Student: The target is a DUF2795 domain-containing protein from Cupriavidus. How does a minibinder cover a mostly helical site where nonpolar side chains lie among acidic and basic ones?

Target sequence: MTQKQTDQGKSGSSGKGAAQGGKGGEGGREEPSPIDVQKSLKGIDFPATKDDILSRARDGGASEEVMAELEQLPERDYDSPAEISRELGKLH

Starting binder: SAAAARALRRVMWQLQFLAYQRLSQIENLPEEDDDELLDAIIDEAVDEFREVNRRNAGSAEEARLLERALQSISRSELKRMTRRVKREARAQ

In silico complex, binder last:
Amino acid sequence: MTQKQTDQGKSGSSGKGAAQGGKGGEGGREEPSPIDVQKSLKGIDFPATKDDILSRARDGGASEEVMAELEQLPERDYDSPAEISRELGKLH
Amino acid sequence: SAAAARALRRVMWQLQFLAYQRLSQIENLPEEDDDELLDAIIDEAVDEFREVNRRNAGSAEEARLLERALQSISRSELKRMTRRVKREARAQ
Repeated sequence: MTQKQTDQGKSGSSGKGAAQGGKGGEGGREEPSPIDVQKSLKGIDFPATKDDILSRARDGGASEEVMAELEQLPERDYDSPAEISRELGKLH
Repeated sequence: SAAAARALRRVMWQLQFLAYQRLSQIENLPEEDDDELLDAIIDEAVDEFREVNRRNAGSAEEARLLERALQSISRSELKRMTRRVKREARAQ
């Protein structure tokens, strides 16, 4: 329940399906920037539920890292982008 | 202190999010920086941050910590942040 996806271990499972990218060298995964999140939510209307936010982000092409961050939002209505950013800022 | 440093990261993350949101709504954003534009973007992002911090803080101590962190960011630093975000918004 609250334990949503425990992130599956480290698995690595494939999380790399379609990722592209310039192979950088560091293999590590970067945290999503505020701009990455905003790009994925472009066009969202408020008020929005958490499910609305996740659905919009997926349709906006959000990366796996952005989706994982958004999955951590509390389940509630969000009346503005600032409310989303406040909850996400707690994760950084 | 560690708490103060984390509060600064939270504030900067949120201000970048809010500044990008506003800059991305401007069509044909010019390359040259205009101080009046940057000041307006900063003022609006800061105002929205303060409103949400006041309404949604989990405690008065948290709200004071974040407000203190916001006030410790110089105006020059806010302008540098906003120019960087503007370059990202133009690159769209």

Tutor: It has to bury nonpolar surface without stranding charges away from water. Every structure and outcome here is computed, from scoring a predicted interface, rather than measured. Each trial is compared with the parent sequence, the best design so far.

Student: What does N56P do in binder helix 2?

Tutor: Predicted affinity is lower. N56 makes a backbone hydrogen bond with target R86, whereas proline keeps no stable contact. Lacking an amide hydrogen, proline may also disturb the helix. N56 stays.

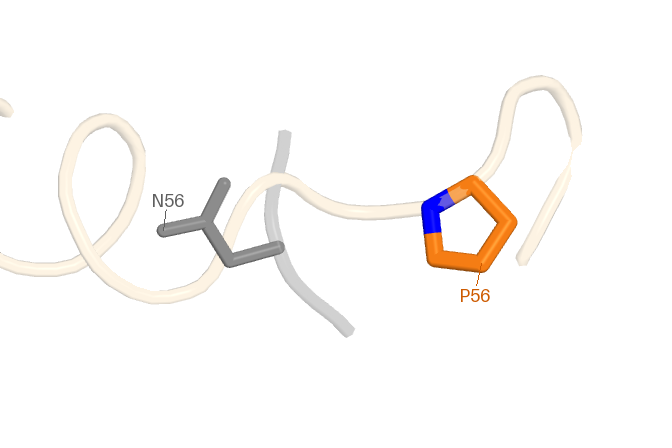
N56P, with the old binder overlaid on the new pose, shows the old side chain in gray and the new in orange; target residues, blue in close-ups, are too distant to appear. These views use one predicted model apiece and draw its polar contacts as dashes; the text follows the consensus of the predictions, so the two can differ.

Student: And W13F with Q14L, in helix 1?

Tutor: The pair scores far below the parent sequence. W13 lies against target S33, P34, V37, S85 and L88 and hydrogen-bonds to H92. Phenylalanine reaches target G89 but loses S33, V37 and that bond, while L14 trades target R86 for A82. Either substitution could be responsible.

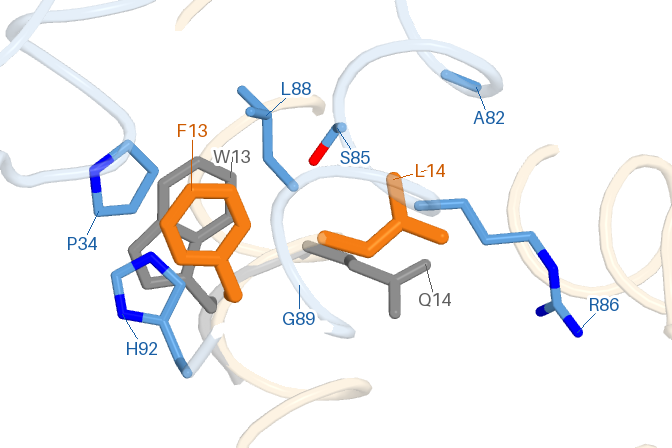
W13F and Q14L are shown with target P34, A82, S85, R86, L88 and H92.

Student: What about Q14Y alone?

Tutor: It is far less likely to bind, by the model. Q14 rests on target S85 and R86, and with tyrosine the binder cannot be placed reliably. The ring may be too bulky.

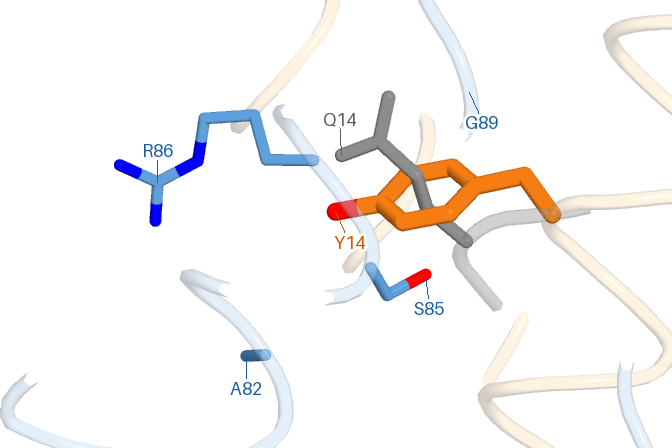
Q14Y appears beside target A82, S85, R86 and G89.

Student: And W13L alone?

Tutor: Predicted affinity is far lower, and no dependable binding arrangement emerges. Leucine presumably cannot replace tryptophan's broad ring or its hydrogen bond to target H92.

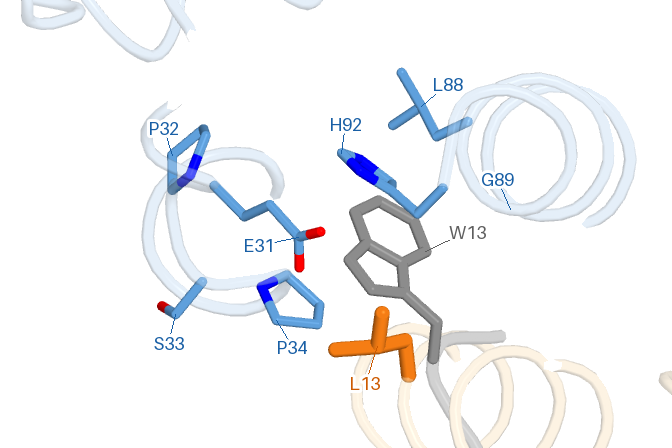
W13L is drawn with target S33, P34, L88 and H92.

Student: How does R10H in helix 1 fare with E62F in helix 3?

Tutor: It is inferior by the score. H10 keeps arginine's contacts with target G89 and K90 and adds a hydrogen bond to the R86 backbone. F62 gives up glutamate's salt bridge to target R86 and only grazes the surface. That loss is a plausible cause, though the trial does not isolate it.

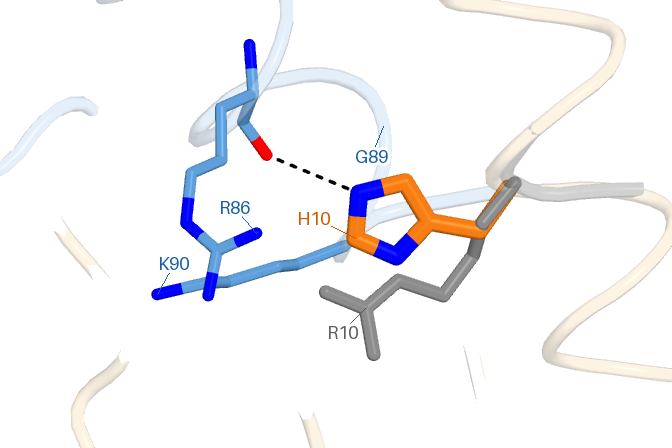
R10H is shown near target R86, G89 and K90.

Student: What happens with E88N in helix 4?

Tutor: Predicted affinity is essentially unchanged. Both side chains lean on target I35, a contact that seems not to need a charge. The starting design remains the parent sequence.

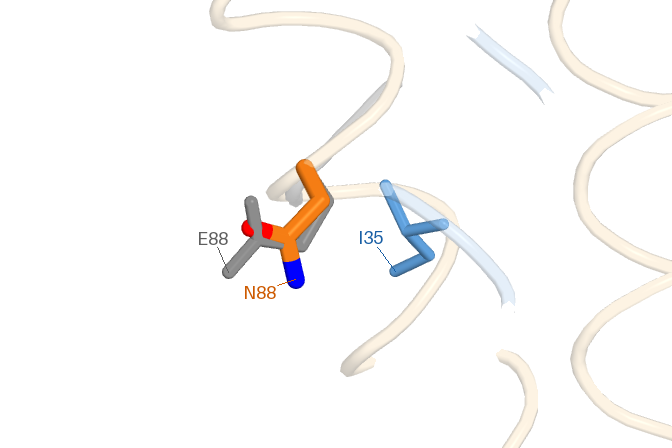
E88N appears next to target I35.

Student: And Q21N, in helix 1?

Tutor: It scores above the parent sequence and replaces it. The shorter amide still touches target Q38 and P81. Elsewhere, binder F17 reaches target I84 and binder R55 forms a salt bridge with target E83, although binder E48 leaves target A82. Removing a methylene may let the helix settle more snugly.

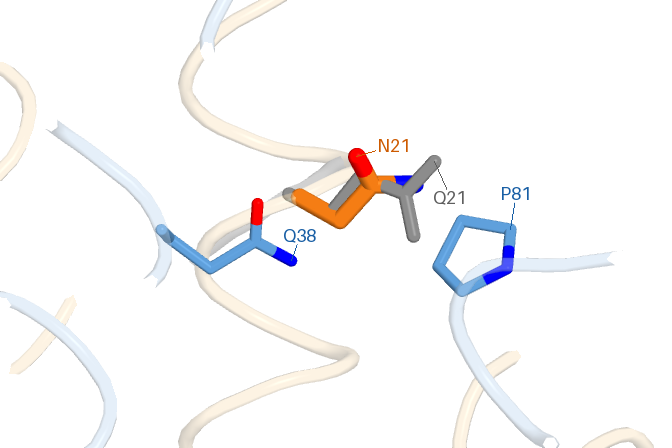
Q21N is drawn with target Q38 and P81.

Student: What does N21I do there?

Tutor: Predicted affinity is far lower. Isoleucine touches the same residues, but binder F17 loses target I84 and its backbone hydrogen bond with target Q38, and binder W13 loses target S85. A branched, nonpolar side chain may shift the helix.

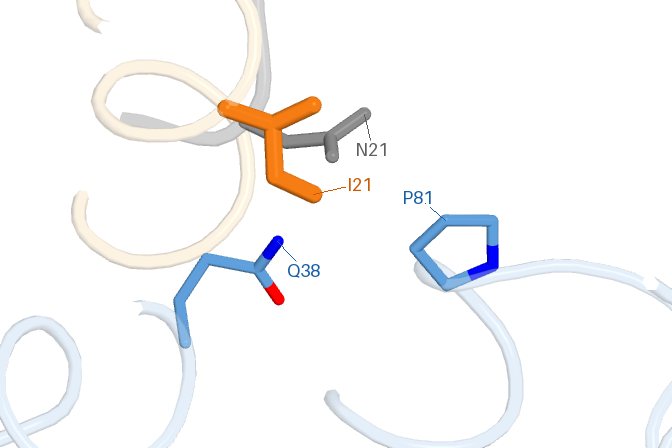
N21I is shown beside target Q38 and P81.

Student: How about W13T?

Tutor: By the model, it is much less likely to bind. Threonine touches target P34, L88 and G89 but misses S33, V37 and H92. Gains elsewhere do not compensate. Like phenylalanine and leucine, it is probably too small for this patch.

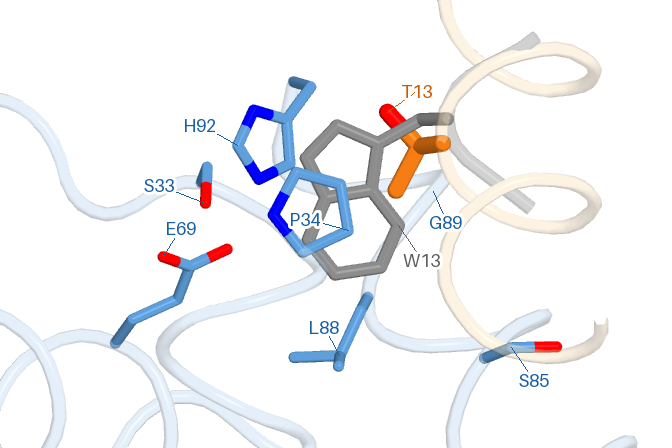
W13T appears with target S33, P34, L88, G89 and H92.

Student: And R10S?

Tutor: Predicted affinity is higher, so S10 is carried forward. R10 lies against target G89 and K90, with its positive charge near target R86. Serine probably relieves that repulsion, and it hydrogen-bonds to the G89 backbone. Binder Q14 gains a backbone hydrogen bond with target S85, while binder N56 loses its bond with R86.

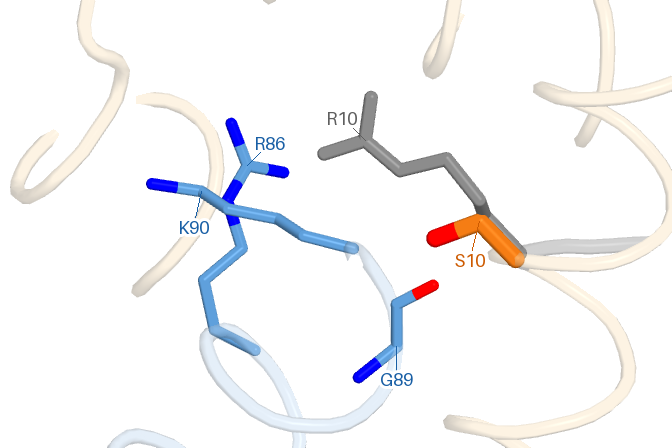
R10S is drawn near target R86, G89 and K90.

Student: What about Q14H with L18P, both in helix 1?

Tutor: That variant is far inferior by the score. In the parent sequence, Q14 engages target S85 and R86, and L18 covers target A82; the variant has no trustworthy placement. Proline may break the helix, but histidine could also contribute.

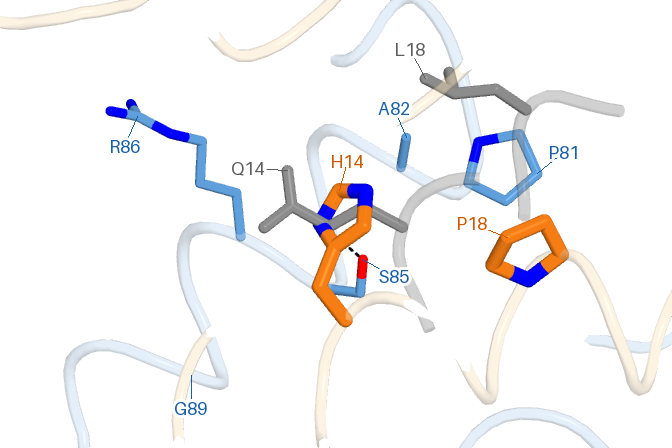
Q14H and L18P are shown with target P81, A82, S85 and R86.

Student: What if N21Q restores the glutamine?

Tutor: It scores below the parent sequence. Contacts with target Q38 and P81 persist, but binder F17 loses target I84, and binder Q14 loses its bond with target S85. The shorter amide again seems to help its neighbours sit well.

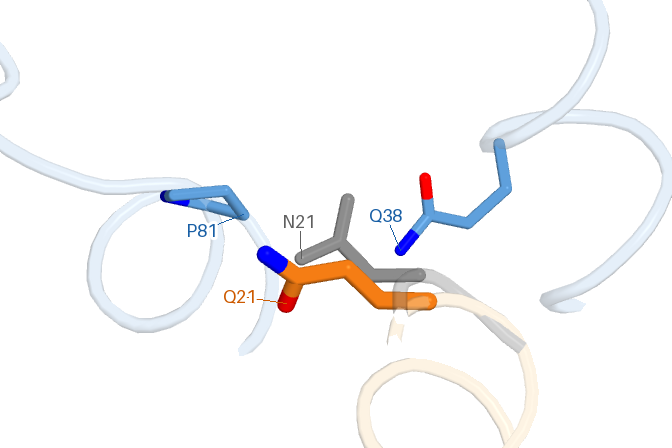
N21Q appears beside target Q38 and P81.

Student: And Q14R?

Tutor: Predicted affinity is lower. Arginine still touches target S85 and R86 and adds G89, but loses the S85 hydrogen bond. The salt bridge from binder E62 to target R86 also disappears, perhaps because the added positive charge displaces R86.

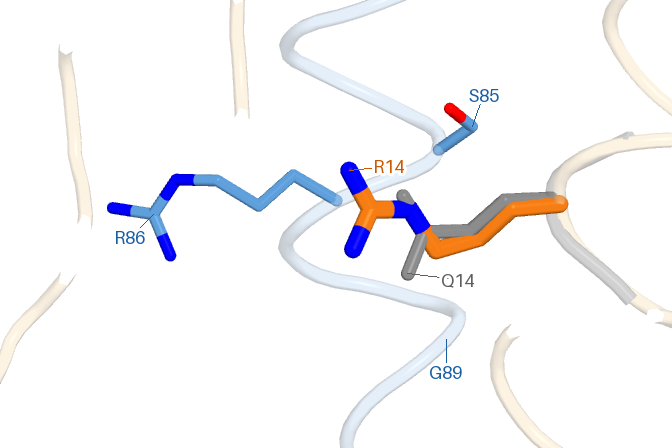
Q14R is drawn with target S85, R86 and G89.

Student: How does F17Y in helix 1 do alongside E62G?

Tutor: Together they score far below the parent sequence. Y17 keeps target P34, V37, Q38, P81 and S85, but loses I84 and the backbone bond with Q38. G62 forfeits the salt bridge to target R86. Burying a hydroxyl and removing a charge pair could both be costly.

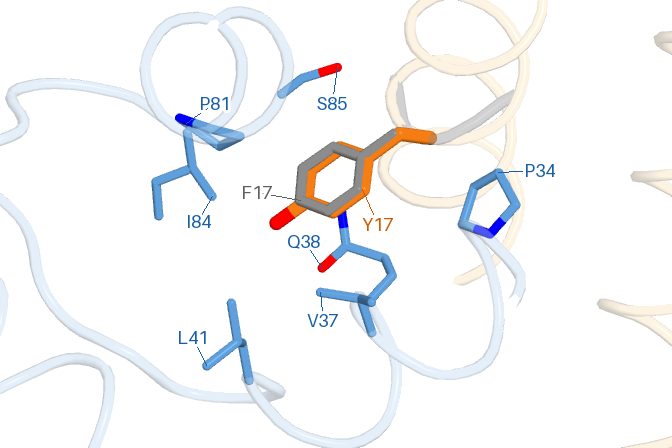
F17Y is shown among target P34, V37, Q38, L41, P81, I84 and S85.

Student: And N56E with G58E, in the loop after helix 2?

Tutor: This pair is superior by the score and becomes the parent sequence. N56 only brushes the target by now, and G58 has no lasting contact. E56 forms a salt bridge with target R76 and a backbone hydrogen bond with R86, while E58 pairs with target K90. These gains apparently outweigh placing E56 near the target's acidic E83 and E87, though neither substitution can be credited alone.

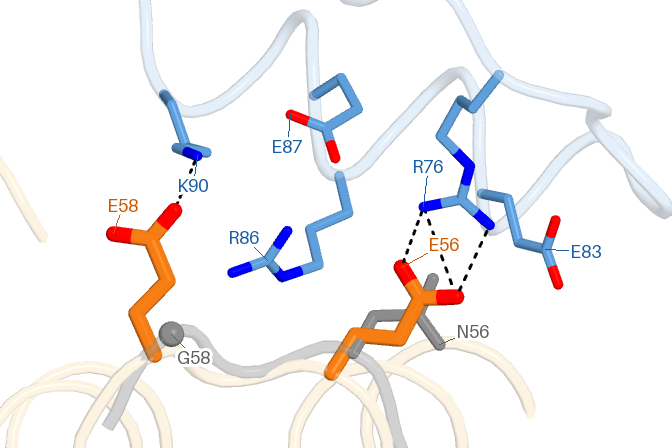
N56E and G58E appear with target R76, E83, R86, E87 and K90.

Student: What about L18F with E58M?

Tutor: Predicted affinity is much lower. L18 now touches target P81, A82 and S85, and phenylalanine loses P81. Methionine cannot keep the salt bridge to target K90. Binder Q14 also loses its bond with target S85, and binder F17 loses target I84. Crowding by the ring, the missing charge or both may be responsible.

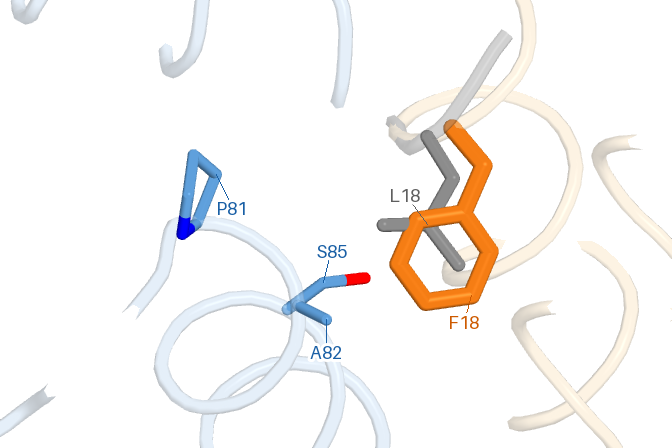
L18F is drawn beside target P81, A82 and S85.

Student: Which design is best overall?

Tutor: The one carrying R10S, Q21N, N56E and G58E, which scores far above the start and has a confidently predicted interface.

Final binder: SAAAARALRSVMWQLQFLAYNRLSQIENLPEEDDDELLDAIIDEAVDEFREVNRREAESAEEARLLERALQSISRSELKRMTRRVKREARAQ

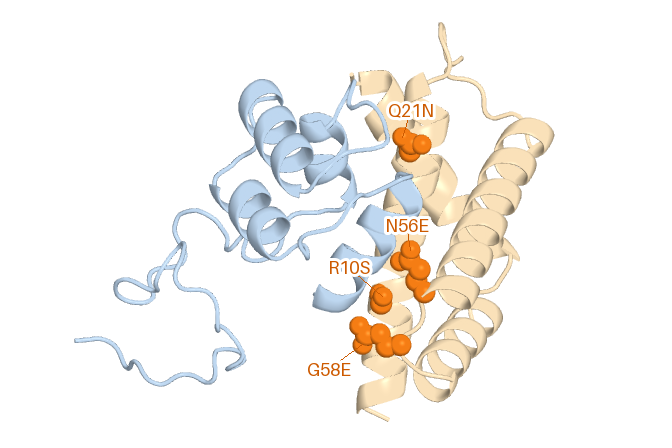
The final complex shows the target in pale blue and the binder in pale orange, with side chains that differ from the start as orange spheres.

Student: So what does this target want from a binder?

Tutor: The predictions favor an aromatic centre on helix 1, with W13 spanning target P34, V37, L88 and H92, and F17 reaching target I84. Around it, they favor modest side chains: serine at 10, glutamine at 14, asparagine at 21 and probably leucine at 18.

At the rim, they favor glutamates at binder 56, 58 and 62, facing target R76, K90 and R86, although that evidence, like the evidence for F17 and L18, comes from paired substitutions. They disfavor shrinking W13, rings at 14, positive charge near target R86, a longer or branched side chain at 21, and proline in the contacting helices.